Substitutions in an antibody Fv designed against a Paraglaciecola STAS/SEC14 domain-containing protein

The starting design is an antibody Fv that sits on a largely helical surface of its target, a STAS/SEC14 domain-containing protein from Paraglaciecola. All structures and outcomes here are computed predictions, plausible but untested by experiment.

Target sequence: MIFTQHHRLDLTNKVVIVEAVGHVEHVDNMEIVLKKAINLAHVHNLKGILLDLSEVELSYDNVRLMDILLRMRDEDWLGLLRVARLLPKVDLGHTHALIADISQKFSLPIRNFESKSKAIAWLLYNYER

Starting design: VH: EVQLVQSGAEVKKPGESLKISCKGSGYDFTEYTIGWVRQMPGKGLEWMGDINPEYGYSYYSEKFKVQVTISADKSISTAYLQWSSLKASDTAMYYCARGLGRSSRIFDYWGQGTLVTVSS VL: DIVMTQTPLSLSVTPGQPASISCRSSQSLQLYVNRNLLHWYLQKPGQSPQLLIYEASKRAEGVPDRFSGSGSGTDFTLKISRVEAEDVGVYYCMQSFVYERTFGQGTKVEIK

Numbering is sequential along each chain; binder residues are prefixed VH or VL, and unprefixed residues are the target's. In CDR-H2, VH Y55, VH Y57 and VH Y59 lie along V63, M66, D67 and L70, while VH R105 in CDR-H3 pairs with D67. CDR-L1 covers K35 and W77, and CDR-L3 reaches D28, I32 and R64.

In silico, VH Y57->G/VL Y99->L should sharply lower affinity. The VH tyrosine rests on M66, and the VL tyrosine on V27, R64 and D67. With both rings gone the mutant cannot be placed reliably, and neither substitution can be singled out.

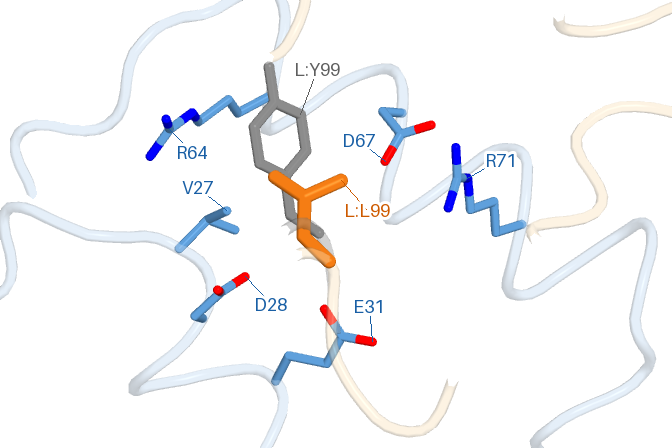
VL Y99->L near V27, R64 and D67, with the old side chain gray, the new one orange and target residues blue. Here and below, any dashes link polar atoms that lie close in one sampled model; the text follows the consensus of the predictions, so the two can differ.

The VH S103->H/VL L31->F mutant is predicted to engage the target more strongly than the starting design. The histidine keeps L70, gives up the serine's hydrogen bond to D74 and gains a backbone hydrogen bond with R71. The phenylalanine adds I38 to the leucine's contacts with K35 and W77, perhaps filling a hydrophobic patch more fully. VH R105 also gains a salt bridge to E31. Both substitutions are carried forward.

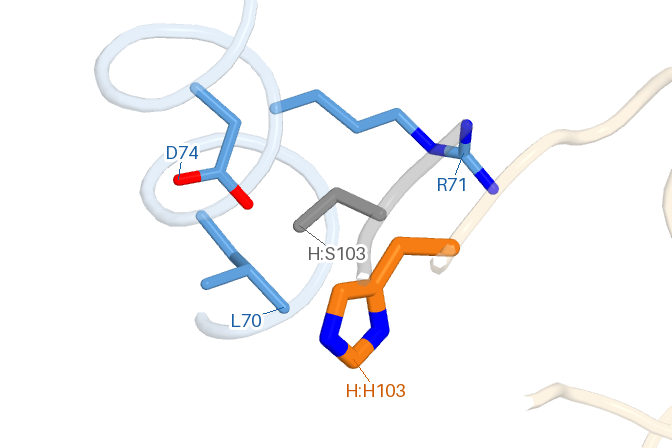
VH S103->H beside L70, R71 and D74.

It would seem that VL F97->L leaves predicted affinity lower. This CDR-L3 position keeps its backbone hydrogen bond to K35 but no longer lies against I32 and K35, which suggests that leucine lacks the ring's reach.

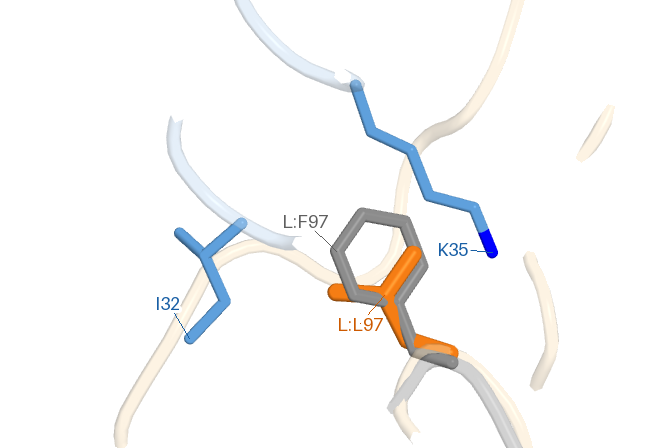
VL F97->L beside I32 and K35.

The computed verdict on VH H103->Y/VL Y32->S is a loss. The new tyrosine only grazes E75, where histidine meets L70 and R71. The serine forfeits contact with H42 and W77 and a backbone hydrogen bond to N39. Salt bridges to E31 and E75 also disappear.

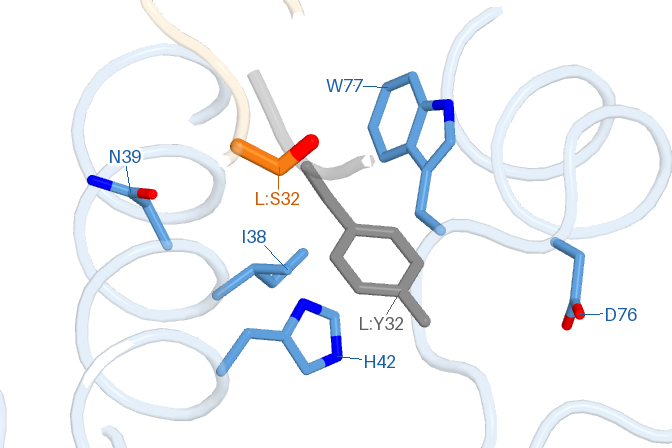
VL Y32->S near N39, H42 and W77.

Once VL F31->R is made, the binder is expected to grip far more loosely than the best design so far. No dependable bound structure emerges, but a charged side chain probably suits I38 and W77 poorly and may be repelled by K35.

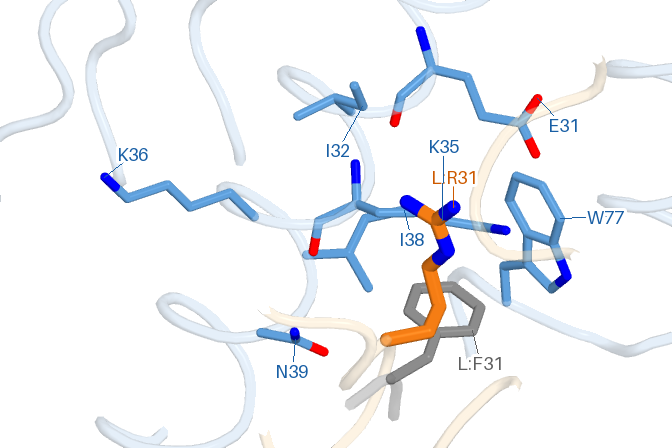
VL F31->R, overlaid on the earlier design's pose, near K35, I38 and W77.

In silico, VL Y32->D/VL V98->I should greatly lower affinity. The aspartate loses the tyrosine's hold on N39, H42 and W77, while the isoleucine keeps D28 and I32 and adds E31. CDR-H3 also loses bonds to R71 and E31, so the cost may be spread across both chains.

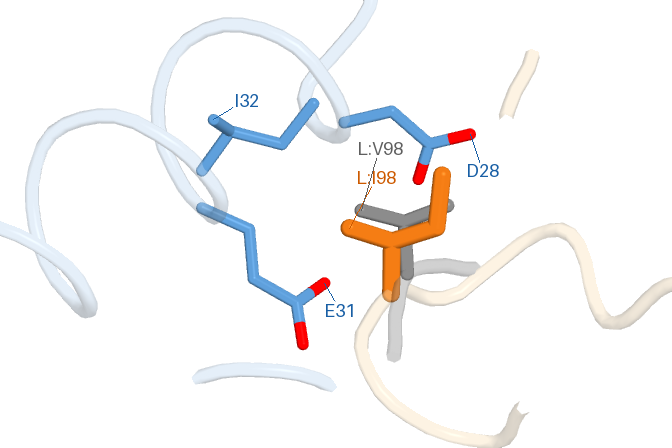
VL V98->I beside D28, E31 and I32.

The VH R105->E/VL F31->Q mutant is predicted to engage far less strongly than the best design so far, and its placement is uncertain. The arginine bridges to E31 and D67, which would probably repel glutamate, although K35 and R71 are also close. The ring on I38 and W77 is removed at the same time.

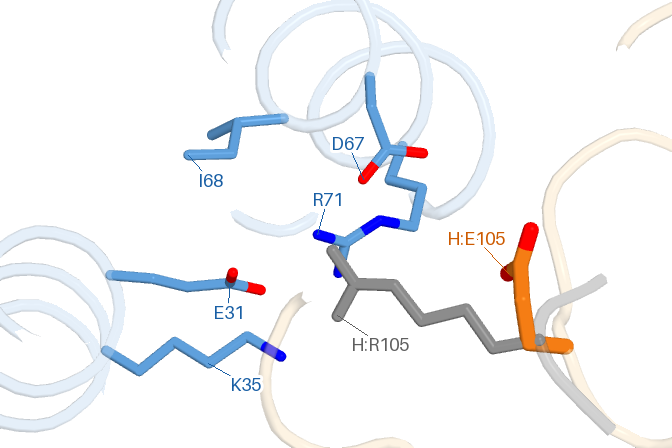
VH R105->E among E31, K35, D67 and R71.

It would seem that VL Y32->G/VL Y99->T leaves modelled affinity higher. The glycine gives up H42 and W77 but preserves the backbone hydrogen bond to N39. The threonine trades the tyrosine's packing for hydrogen bonds to D67 and R71, so a small hydroxyl may suit this charged area. Although VH H103 loses its contacts with L70 and R71, the pair is carried forward.

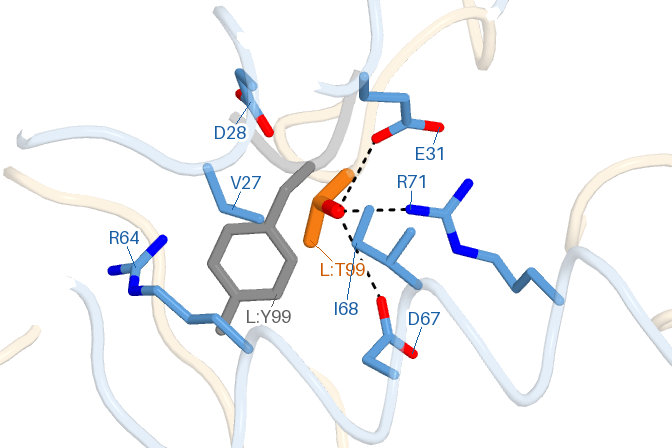
VL Y99->T among D28, R64, D67 and R71.

For VL F31->Y, the computed verdict is a large loss. Only a hydroxyl is added to the ring lying on K35, I38 and W77, yet the binder finds no reliable position. The patch may have little room for a polar group at the ring's tip.

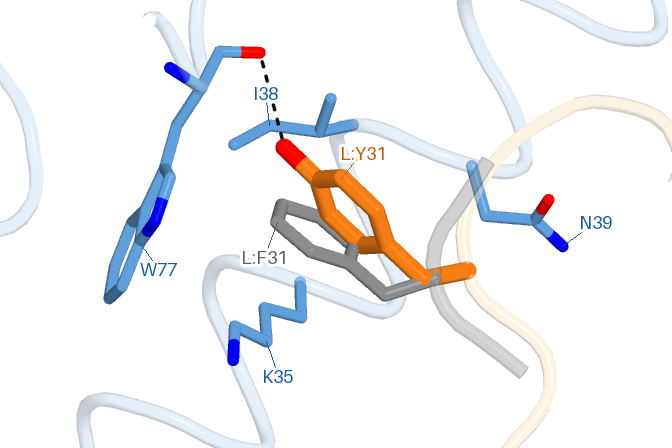
VL F31->Y beside K35, I38 and W77.

With VL F31->Q alone, the binder is expected to grip more loosely than the best design so far. Glutamine stays against K35 and W77 and hydrogen-bonds to K35 and E75, but loses I38. The new bonds apparently do not repay the lost hydrophobic contact.

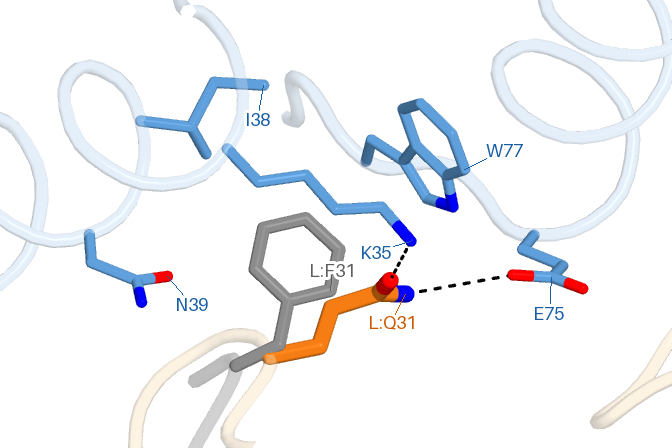
VL F31->Q near K35, I38, E75 and W77.

In silico, VH G101->S/VL S96->R should lower affinity. Both original residues only brush the target. The new serine makes no lasting contact, and the arginine forms a salt bridge with E75 but comes close to R71, whose like charge may offset the benefit.

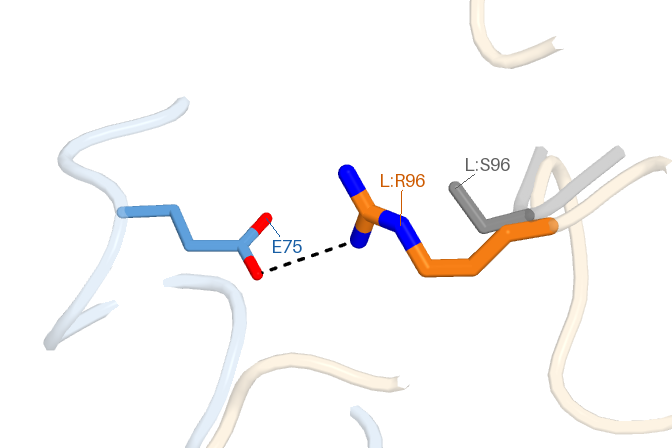
VL S96->R beside E75.

The VL G32->L/VL V98->T mutant is predicted to engage less strongly than the best design so far. Leucine keeps the backbone bond to N39 and adds contact with W77, while threonine keeps D28 and I32 but loses E31. These small shifts do not clearly explain the result.

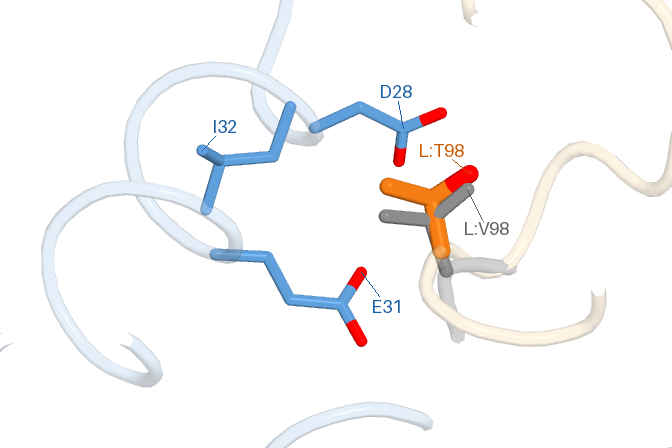
VL V98->T beside D28, E31 and I32.

It would seem that VH T33->N leaves predicted affinity higher. This CDR-H1 threonine has no stable target contact, and asparagine only skims D67 and R71. The benefit may be indirect: VH Y55 now reaches M66, and VH Y57 lies against D67 and hydrogen-bonds to it, although VL T99 loses its bond to R71. The substitution is carried forward.

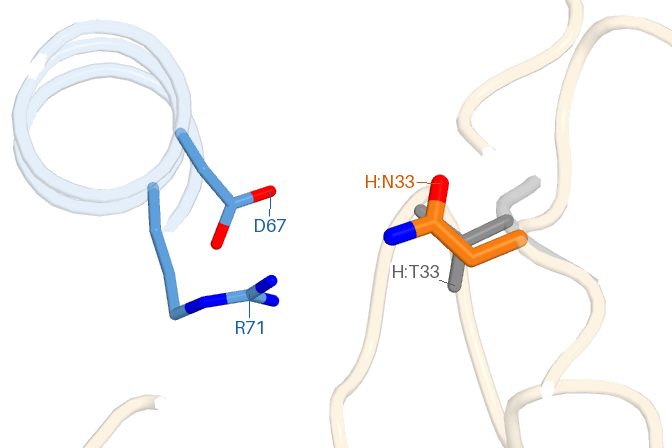
VH T33->N near D67 and R71.

The computed verdict on VL F31->Y/VL T99->I is a large loss. In the best design so far, the threonine now hydrogen-bonds to D28 and R64; isoleucine touches R64 and I68 without those bonds. The tyrosine keeps the phenylalanine's contacts but is very unfavorable on its own, so the isoleucine's share is unknown.

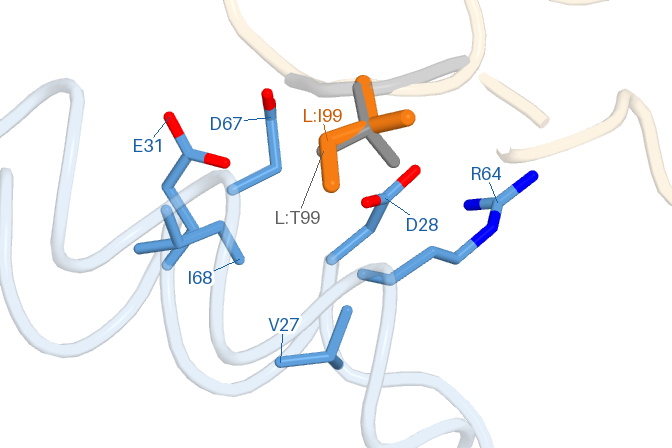
VL T99->I among D28, R64 and I68.

Once VL F31->L/VL R35->L is made, the binder is expected to grip far more loosely than the best design so far. VL L31 still meets K35, I38 and W77, whereas VL L35 cannot replace the arginine's salt bridge to E75. The missing charge pair and the smaller hydrophobic side chain may both contribute.

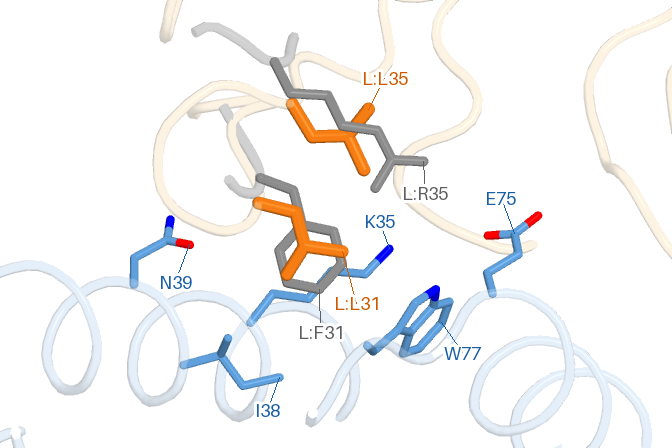
VL F31->L/VL R35->L near K35, I38, E75 and W77.

In silico, VH S58->V/VL E100->R should sharply lower affinity. Serine and valine alike hardly reach V63. The arginine retains the backbone bond to D28 but removes the glutamate's salt bridge to R64, a plausible cost. Nearby, VH Y55 leaves M66 and VH Y57 leaves D67.

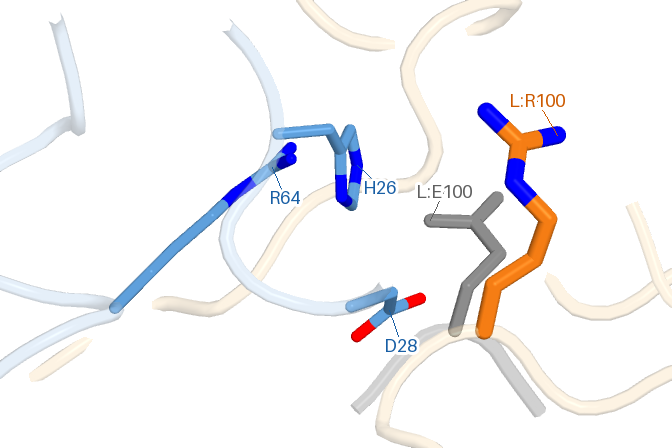
VL E100->R near H26, D28 and R64.

The VH Y59->W/VL E100->R mutant is predicted to engage far less strongly than the best design so far. Tryptophan stays on R64 and D67 but loses V63 and the tyrosine's hydrogen bond to D67. The R64 salt bridge is again missing, which casts suspicion on the charge reversal, though it is never tested alone.

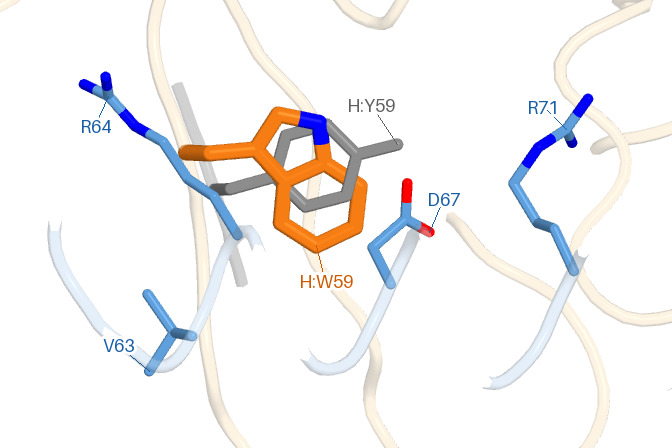
VH Y59->W beside V63, R64 and D67.

The best design overall carries VH T33->N/VH S103->H/VL L31->F/VL Y32->G/VL Y99->T. It is predicted to bind far better than the starting design, with a confidently modelled interface.

Final design: VH: EVQLVQSGAEVKKPGESLKISCKGSGYDFTEYNIGWVRQMPGKGLEWMGDINPEYGYSYYSEKFKVQVTISADKSISTAYLQWSSLKASDTAMYYCARGLGRHSRIFDYWGQGTLVTVSS VL: DIVMTQTPLSLSVTPGQPASISCRSSQSLQFGVNRNLLHWYLQKPGQSPQLLIYEASKRAEGVPDRFSGSGSGTDFTLKISRVEAEDVGVYYCMQSFVTERTFGQGTKVEIK

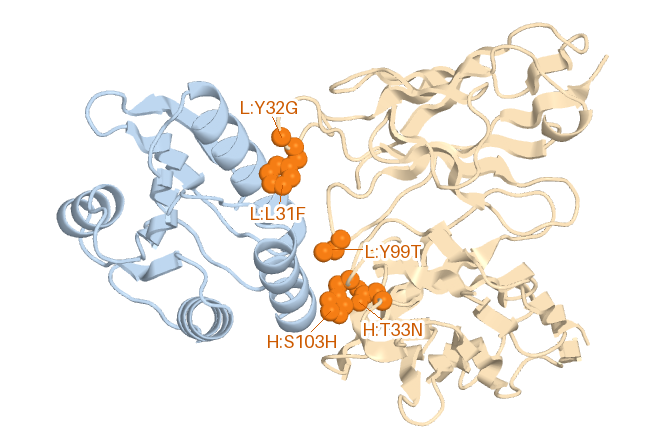
The final complex, with the target pale blue, the binder pale orange and side chains that differ from the start as orange spheres.

The predictions favor phenylalanines at VL 31, against K35, I38 and W77, and at VL 97, against I32 and K35. Along the helix from V63 to L70 they favor the CDR-H2 tyrosines, apparently helped by asparagine at VH 33. Support for the other choices comes only from paired substitutions: glycine at VL 32 with a hydrogen-bonding threonine at VL 99, histidine at VH 103, and complementary charges, with VH R105 facing E31, VL R35 facing E75 and VL E100 facing R64. They argue against arginine, glutamine or tyrosine at VL 31, against leucine at VL 97 and, less directly, against removing or reversing those charges.